# Fitting a minibinder to glucosamine 6-phosphate N-acetyltransferase

A surface that mixes hydrophobic and charged side chains makes two demands on a binder. Covering the hydrophobic groups is favorable, but any polar group buried along with them loses its water and needs a new partner. Glucosamine 6-phosphate N-acetyltransferase from leotiomyceta poses this problem at a site built mainly from a helix and neighboring loops, where leucine, isoleucine and valine lie among acidic, basic and amide groups.

The target sequence, which may be one domain of the protein: MTNADTTPTAPVAPTKQTAMTNNNIDNNTPLATDDAPLFSSDLISPEIISILPTDYTIRPMRRSDFHRGYLDVLRVLTTVGDITEDQWDKRFDWISSRNDEYYMLVVCDGSGRVVGTGSLIVERKFIHALGMVGHIEDIAVEQGQQGKKLGLRIIQALDYVACHVGCYKV

The starting design, a helical minibinder of 70 residues: MLALVSAKRNAMGNKSISEERKAKILEFYNYLLEEYDTADEVSKVVGVSDDLSEEENERRFLKEVDKYFA

A model of the two together, with the target as the first chain:
């Protein structure tokens, strides 16, 4: 019984998600309108959630991930530079206003620290009947997290997002 | 790394492949992801690469599927 995310039956139309949708469901955010998930958590594969190491989580990126080590994880790939929180916030706002194109997600350890990252960039085309292609980019896993398959789980999760937003290929 | 995911997605979207064979493709893909720790390891085992065309990567991936169930 291993078909939970292999053939999604209903395409999820990409929707532009605004961070300011509802203040009735505010569990633990310091500024609810400023720290919403980048995209709907329904796009995160339940199967991948269930097979992560104990207490590890996978979820959409949030603005507050600046303070959870997001940029340090990316530094395992290449130069990131010294990015200020103001620069982070401006880039996050730009990405968030295009959250039907930019799907960044994170893996966190049991303390809530970001230990893995990955991005799906959705390219809209005319071919394949106004089709969409997903581009998986910037897969990074913190040094010291080896042997936990986090990179593979991130790729699996991004493939699930691509499928559920309607990409005909990755 | 992306060559593997692309090969699997292309095979799953191929209408000339039976639903039975697609089930085998997914079983093998999931086996690979549980057997190895990194995408580079899996890509090396299957023989797929970003340097190869999508068609060649799909062909190689399907060949390894068939070997697994032989």
């Amino acid at each position: 019984m291993t078909n939970a995310d292999t053939t999604p039956t209903a395409p999820v139309a990409p929707t532009k998600q605004t961070a300011m949708t509802n203040n009735n469901i505010d569990n633990n955010t310091p500024l609810a309108t400023d720290d919403a998930p980048l995209f709907s958590s329904d796009l995160i594969s339940p199967e991948i959630i269930s097979i992560l190491p104990t207490d590890y989580t996978i979820r959409p990126m949030r603005r507050s991930d600046f303070h959870r080590g997001y940029l340090d994880v990316l530094r395992v790939l290449t130069t990131v530079g010294d990015i200020t929180e103001d620069q982070w916030d401006k880039r996050f706002d730009w990405i968030s206003s295009r959250n039907d194109e930019y799907y960044m997600l994170v893996v966190c350890d049991g303390s809530g620290r970001v230990v893995g990252t990955g991005s799906l960039i959705v390219e809209r085309k005319f071919i394949h009947a106004l089709g969409m292609v997903g581009h998986i980019e910037d897969i990074a896993v913190e040094q010291g997290q080896q042997g936990k398959k986090l990179g593979l789980r991130i790729i699996q999760a991004l493939d699930y997002v691509a499928c559920h937003v309607g990409c005909y290929k990755v | 790394m992306l060559a593997l995911v692309s090969a699997k997605r292309n095979a799953m979207g191929n209408k000339s492949i039976s639903e039975e064979r697609k089930a085998k493709i997914l079983e093998f893909y999931n086996y690979l992801l549980e057997e190895y720790d990194t995408a580079d390891e899996v890509s090396k085992v299957v023989g797929v690469s970003d340097d190869l065309s999508e068609e060649e990567n799909e062909r190689r991936f399907l060949k390894e599927v068939d070997k697994y169930f032989a």

Every structure and every effect on binding described here comes from computation, not from experiment. Each candidate makes one substitution in the current lead, the best design so far, and is compared with it. The first lead is the starting design, which the prediction cannot place reliably on the target.

## Candidate 1: E34L

Replacing glutamate with leucine at position 34, in the binder's second helix, has a negative predicted effect. The substitution removes a charge and adds hydrophobic surface, which generally pays only if that surface becomes buried. Neither design has a dependable placement, however, so contacts cannot explain the result. The starting design remains the current lead.

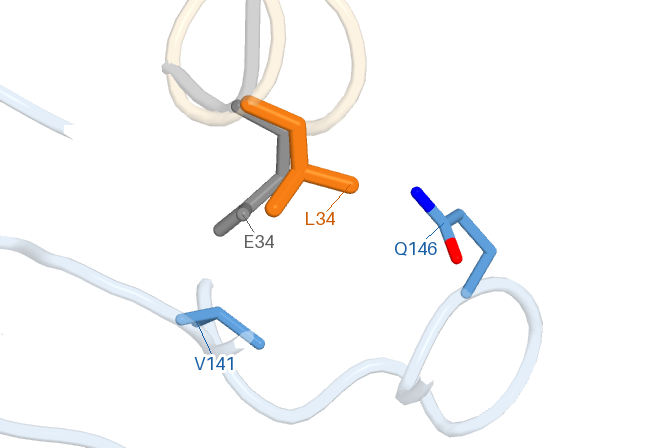
E34L with the old binder laid onto the new pose, showing the old side chain in gray, the new one in orange, and target residues V141 and Q146 in blue. Only one of the repeated predictions is pictured each time, with dashes for its possible hydrogen bonds; a bond that most other predictions lack is treated as absent in the text.

## Candidate 2: T38Y

T38Y, in the loop after the binder's second helix, ranks lower than the current lead. A small, branched side chain gives way to a large aromatic one that also carries a hydroxyl. The docking is uncertain before and after, which leaves no particular interaction to blame, and T38 stays.

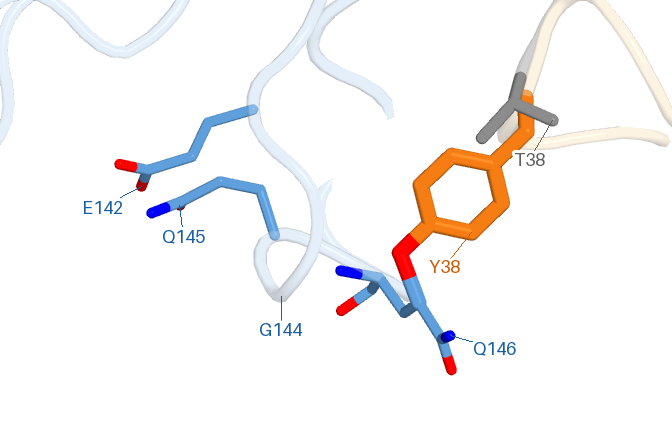
T38Y with the old binder laid onto the new pose, alongside target residues E142, G144, Q145 and Q146.

## Candidate 3: L62I

With L62I, in the binder's fourth helix, the ranking is essentially unchanged. Isoleucine has the same size and hydrophobic character as leucine but branches closer to the backbone. It makes no consistent contact with the target, which fits a neutral result. The substitution is not carried forward.

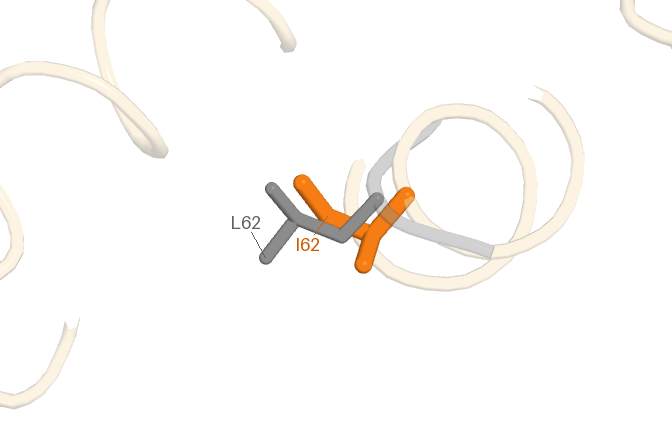
L62I, with no target residue close enough to be drawn.

## Candidate 4: L33T

L33T, in the second helix, comes out ahead in the prediction. Whereas the leucine design had no reliable placement, T33 rests against target Q156 and forms a hydrogen bond with it. Threonine's hydroxyl can pair with a glutamine amide, as leucine's side chain cannot, and such a directional interaction may help settle the binder in one orientation. This candidate becomes the current lead.

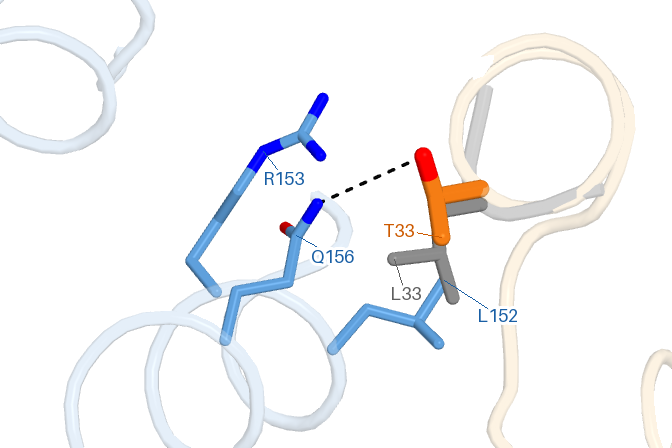
L33T with target residues L152, R153 and Q156.

## Candidate 5: E34Q

The predicted effect of E34Q is strongly negative. In the current lead, binder E34 forms a salt bridge with target R153 and a backbone hydrogen bond to target K149. With glutamine there, the binder no longer docks convincingly. Glutamine has nearly the shape of glutamate but is neutral, so the likely cause is the loss of charge opposite the arginine. E34 is retained.

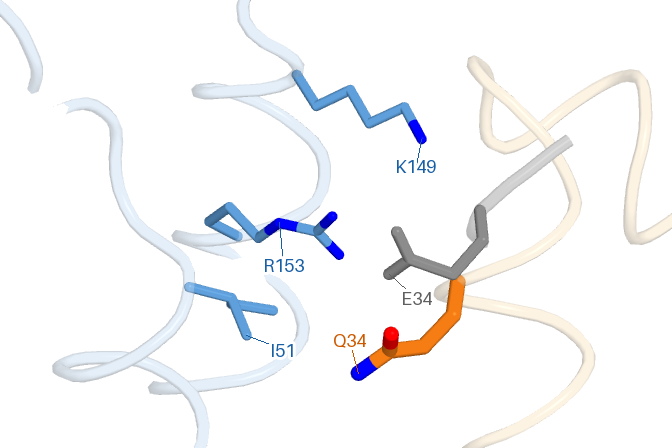
E34Q with target residues I51, K149 and R153.

## Candidate 6: D37T

D37T, in the loop following the second helix, ranks far worse. Binder D37 makes a salt bridge with target K149 in the current lead, while the threonine design has no dependable placement. A hydroxyl cannot balance a lysine's charge as a carboxylate does, which may account for the drop. The lead keeps its aspartate.

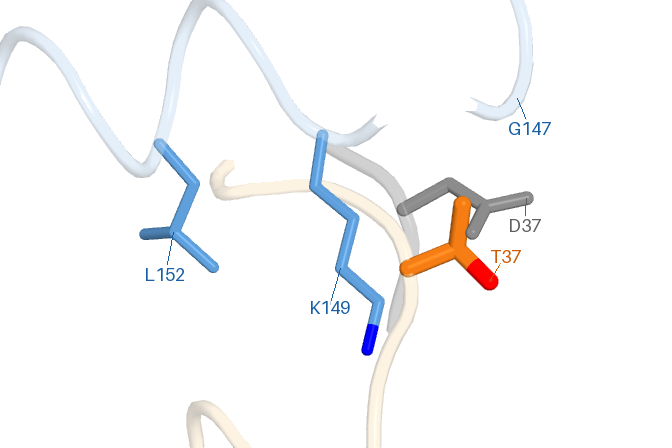
D37T with target residues G147, K149 and L152.

## Candidate 7: S6W

Putting tryptophan in place of S6, in the binder's first helix, leaves the candidate far behind in the prediction. The serine only grazes V170, the last residue of the target chain shown, and after the substitution the docking becomes uncertain. A light contact need not mean there is space to fill, and the indole may simply be too large here. S6 stays.

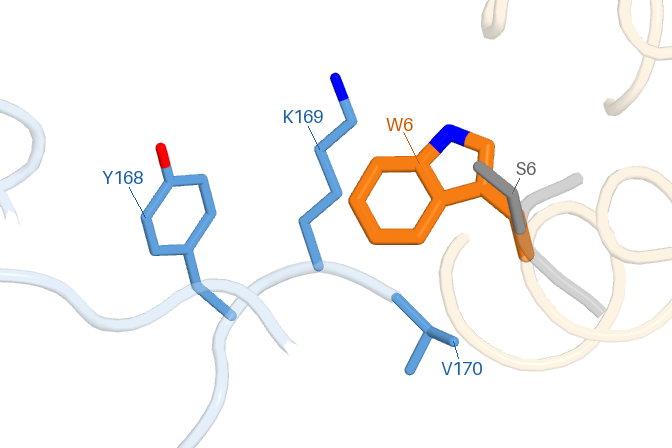
S6W with target residues Y168, K169 and V170.

## Candidate 8: A39E

A39E, in the third helix, ranks lower and is set aside. Binder A39 brushes target L152 and I155, both hydrophobic, whereas the glutamate design cannot be placed reliably. A plausible reading is that a carboxylate beside these residues would lose some of its water and receive no polar partner from them in return.

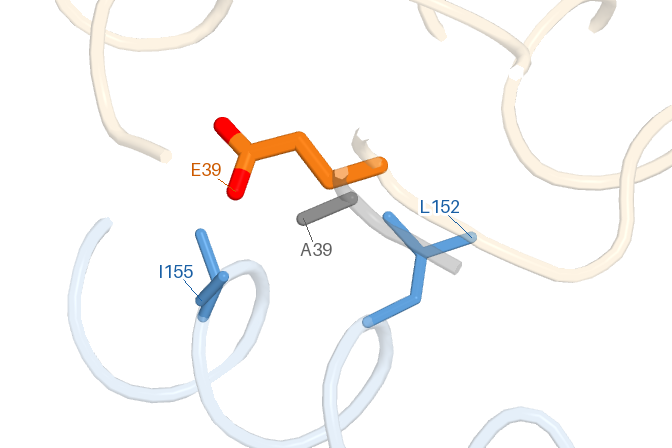
A39E with target residues L152 and I155.

## Candidate 9: R9K

R9K, in the first helix, has a large negative predicted effect. Binder R9 lies against target D159, C163 and V170, forms a salt bridge with D159, and donates a hydrogen bond to the backbone of target C167. The lysine design loses this well-defined arrangement.

Both residues are positive, so charge alone appears insufficient. Arginine's flat guanidinium group offers a broader surface and more hydrogen-bonding directions than lysine's amine, and either could matter. The current lead is unchanged.

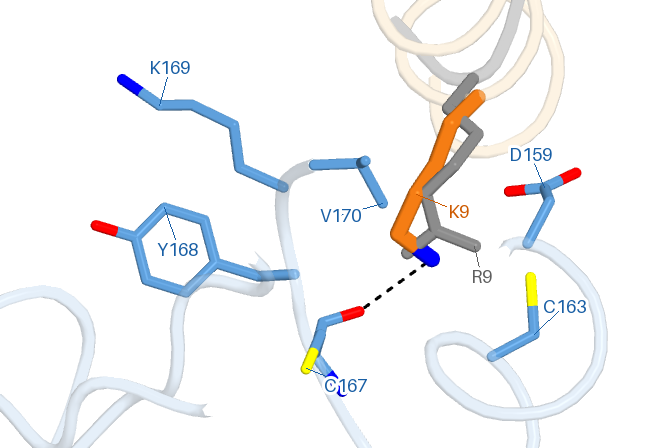
R9K with target residues D159, C163, C167, Y168, K169 and V170.

## Candidate 10: E34R

Reversing a charge with E34R makes the design rank far lower. The glutamate's salt bridge to target R153 is no longer possible, and the binder's placement becomes unreliable. In the lead's arrangement, an arginine here would lie near target R153 and K149, so repulsion may add to the cost of the lost pairing. The substitution is dropped.

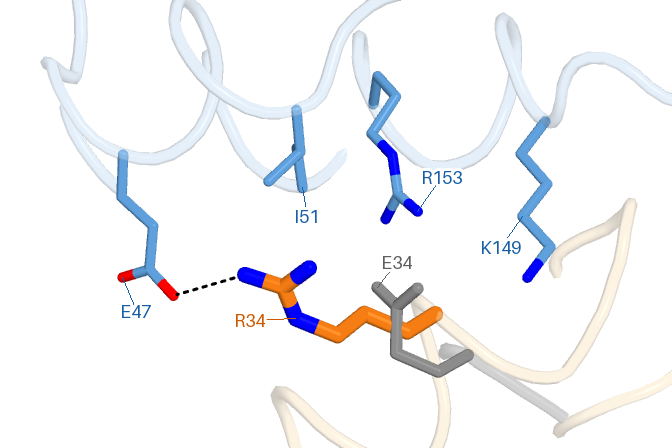
E34R with target residues E47, I51, K149 and R153.

## Candidate 11: E34F

E34F comes out far behind in the prediction. An aromatic ring can in principle stack against an arginine, but no trustworthy complex emerges to show phenylalanine doing so with target R153. Amide, basic and aromatic replacements have now all ranked far below the same lead. The simplest inference is that position 34 needs its negative charge, and E34 remains.

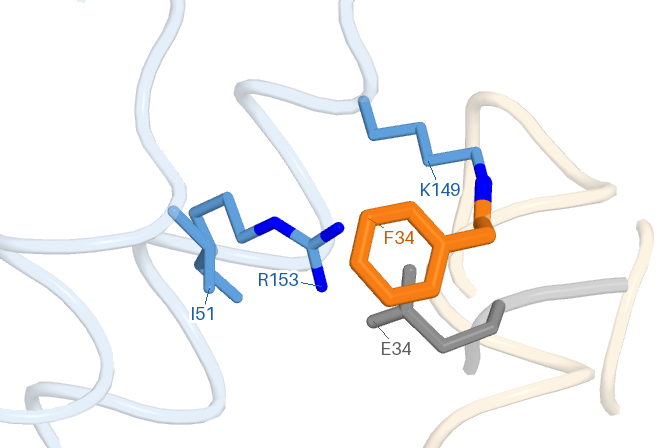
E34F with target residues I51, K149 and R153.

## Candidate 12: R9W

R9W ranks far better and becomes the current lead. Tryptophan keeps the arginine's packing against target D159, C163 and V170 and extends it to A162, C167, Y168 and K169. A hydrogen bond to D159 replaces the salt bridge, and the bond to the backbone of C167 is gone.

The indole seems to suit this mixed patch because its broad face covers nonpolar atoms while its NH gives the aspartate a partner. Elsewhere, binder V5 loses its packing with target D159, and binder E54 its packing with target K169, but the gains apparently outweigh these losses. Read alongside R9K, the result suggests that a flat side chain able to donate a hydrogen bond matters more here than positive charge.

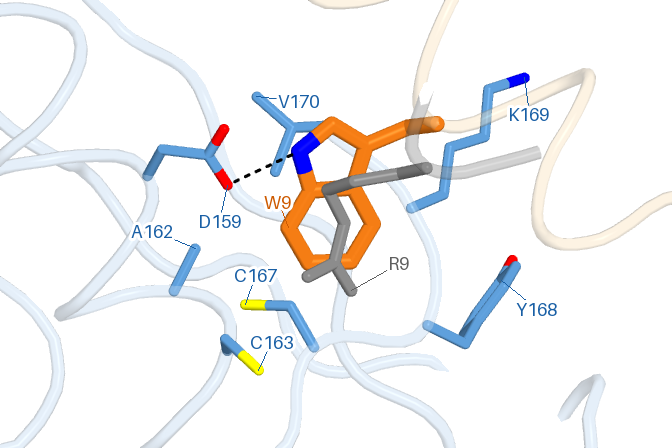
R9W with target residues D159, A162, C163, C167, Y168, K169 and V170.

## Candidate 13: D37Y

For D37Y, the predicted effect is negative. In the new lead, binder D37 makes only glancing contact with target K149 and L152, and its earlier salt bridge is absent. Tyrosine settles against target G147 and K149, but binder L2 loses its packing with target I136, and binder Y36 its backbone hydrogen bond to K149. The ring may gain its local contacts by shifting the binder out of others. D37 is kept.

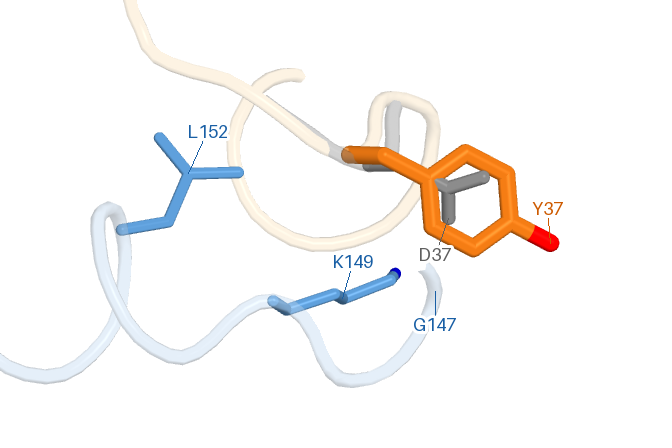
D37Y with target residues G147, K149 and L152.

## Candidate 14: W9M

W9M ranks far worse than the current lead. Methionine still lies against target K169 and V170, but it gives up the hydrogen bond to D159 and the packing with D159, A162, C163, C167 and Y168. Binder V5 regains its contact with target D159 without rescuing the design. A slender, flexible hydrophobic chain apparently cannot stand in for the indole's breadth and hydrogen-bond donor, so W9 stays.

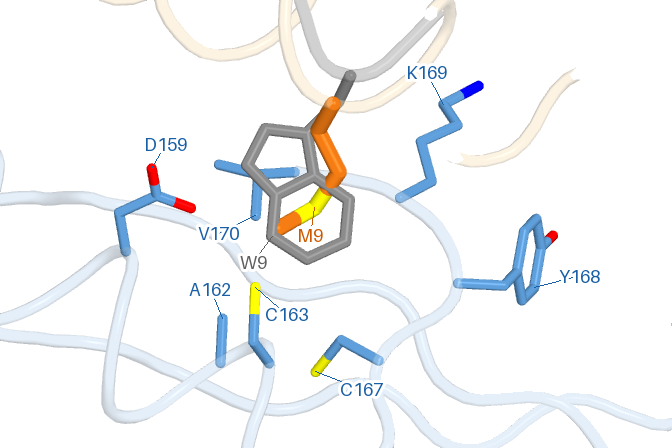
W9M with target residues D159, A162, C163, C167, Y168, K169 and V170.

## Candidate 15: D37R

With D37R, the candidate falls far behind in the prediction. Like the aspartate, arginine only skims target K149 and L152, and it adds a faint contact with target G147. So small a change in contacts does not explain so large a drop. Repulsion from K149 is one possibility, consistent with aspartate also outranking the neutral threonine and tyrosine. The current lead stands.

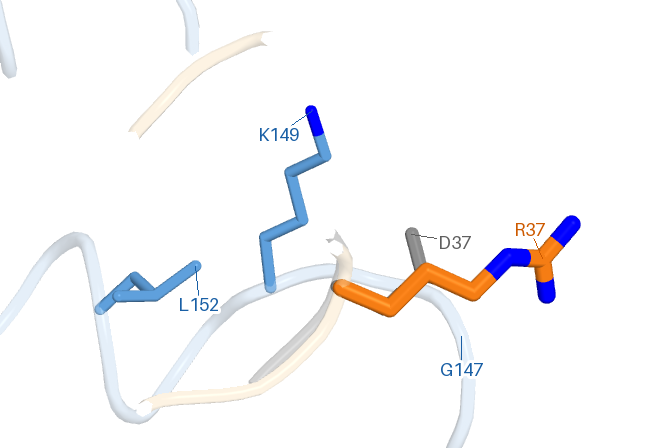
D37R with target residues G147, K149 and L152.

## Candidate 16: T33Y

T33Y ranks higher and is carried forward as the current lead. Threonine contacted only target Q156. Tyrosine gives up the hydrogen bond to that residue but still lies against it, reaches the hydrophobic target residues L152 and I155, and makes a backbone hydrogen bond to target K149. One helical turn away, binder Y29 gains a hydrogen bond to target D159.

Wider coverage of the target helix probably contributes, as may the new bond from Y29. Hydrophobicity alone is an unlikely explanation, since leucine ranked below threonine in an earlier design. Both threonine and tyrosine combine nonpolar surface with a hydroxyl, which may suit this partly polar patch.

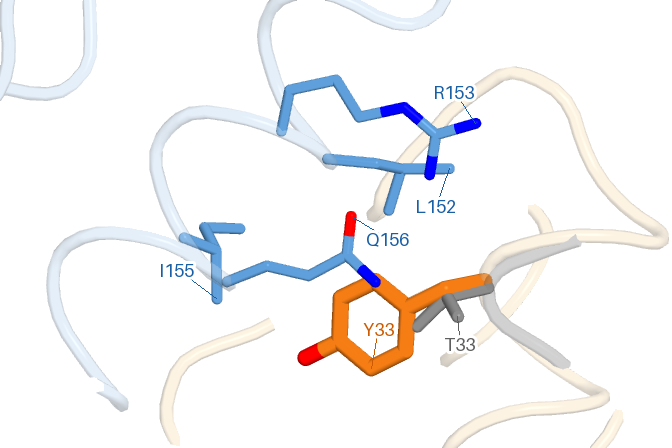
T33Y with target residues L152, R153, I155 and Q156.

## Candidate 17: V5I

V5I, in the first helix, comes out about level with the current lead. Valine rests against target V170, and isoleucine, larger by one carbon, also reaches target I136, I155 and D159. The added contacts bring no clear predicted gain, and they do not reveal why. Touching more residues is not in itself an improvement, and V5 is retained.

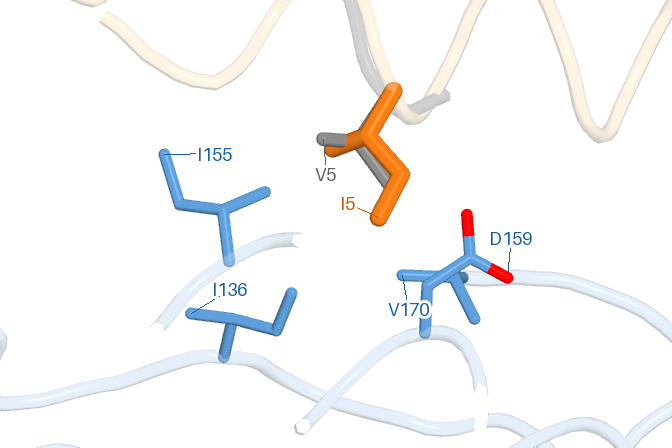
V5I with target residues I136, I155, D159 and V170.

## The final design: R9W and L33Y

The best design overall is candidate 16: MLALVSAKWNAMGNKSISEERKAKILEFYNYLYEEYDTADEVSKVVGVSDDLSEEENERRFLKEVDKYFA

It differs from the start by R9W and L33Y, the latter reached by way of threonine. It ranks far better than the starting design, and its interface is predicted with confidence.

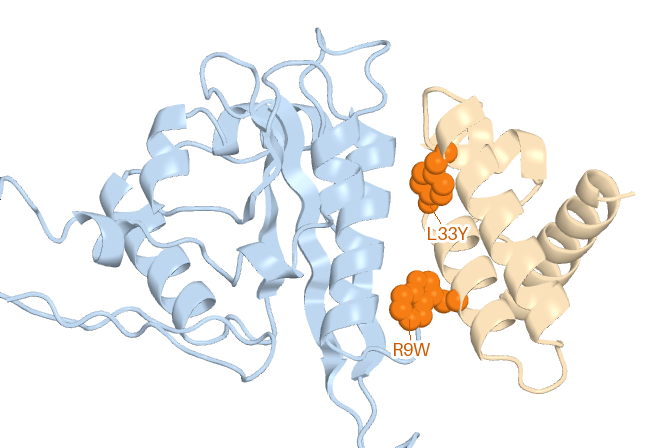
The whole final complex, with the target in pale blue, the binder in pale orange, and the side chains changed by R9W and L33Y as orange spheres.

## What this target wants from a binder

The predictions favor aromatic side chains that carry a polar group at binder positions 9 and 33. Tryptophan at 9 spans the target's helix and terminal loop while hydrogen bonding to target D159. Tyrosine at 33 covers target L152, I155 and Q156. Nearby, the predictions favor acidic residues: glutamate at 34 opposite target R153, and aspartate at 37 near target K149.

Other modelled contacts surround these positions, although their individual contributions are mostly untested. Binder M1, L2 and V5 lie against target I155, I136 and V170, respectively, and isoleucine does about as well as valine at position 5. Binder K8 and Y29 give target D159 further polar partners, and binder E54 forms a salt bridge with target K169. Binder S6 hydrogen bonds to the backbone of target V170, and binder Y36 makes a backbone hydrogen bond to target K149.

The predictions disfavor lysine or methionine at binder position 9, removing or reversing the charge at 34 or 37, a bulky tryptophan at 6, and glutamate at 39 beside the target's hydrophobic residues. They favor a binder that covers the nonpolar parts of the site broadly while giving the charged groups among them a suitable partner.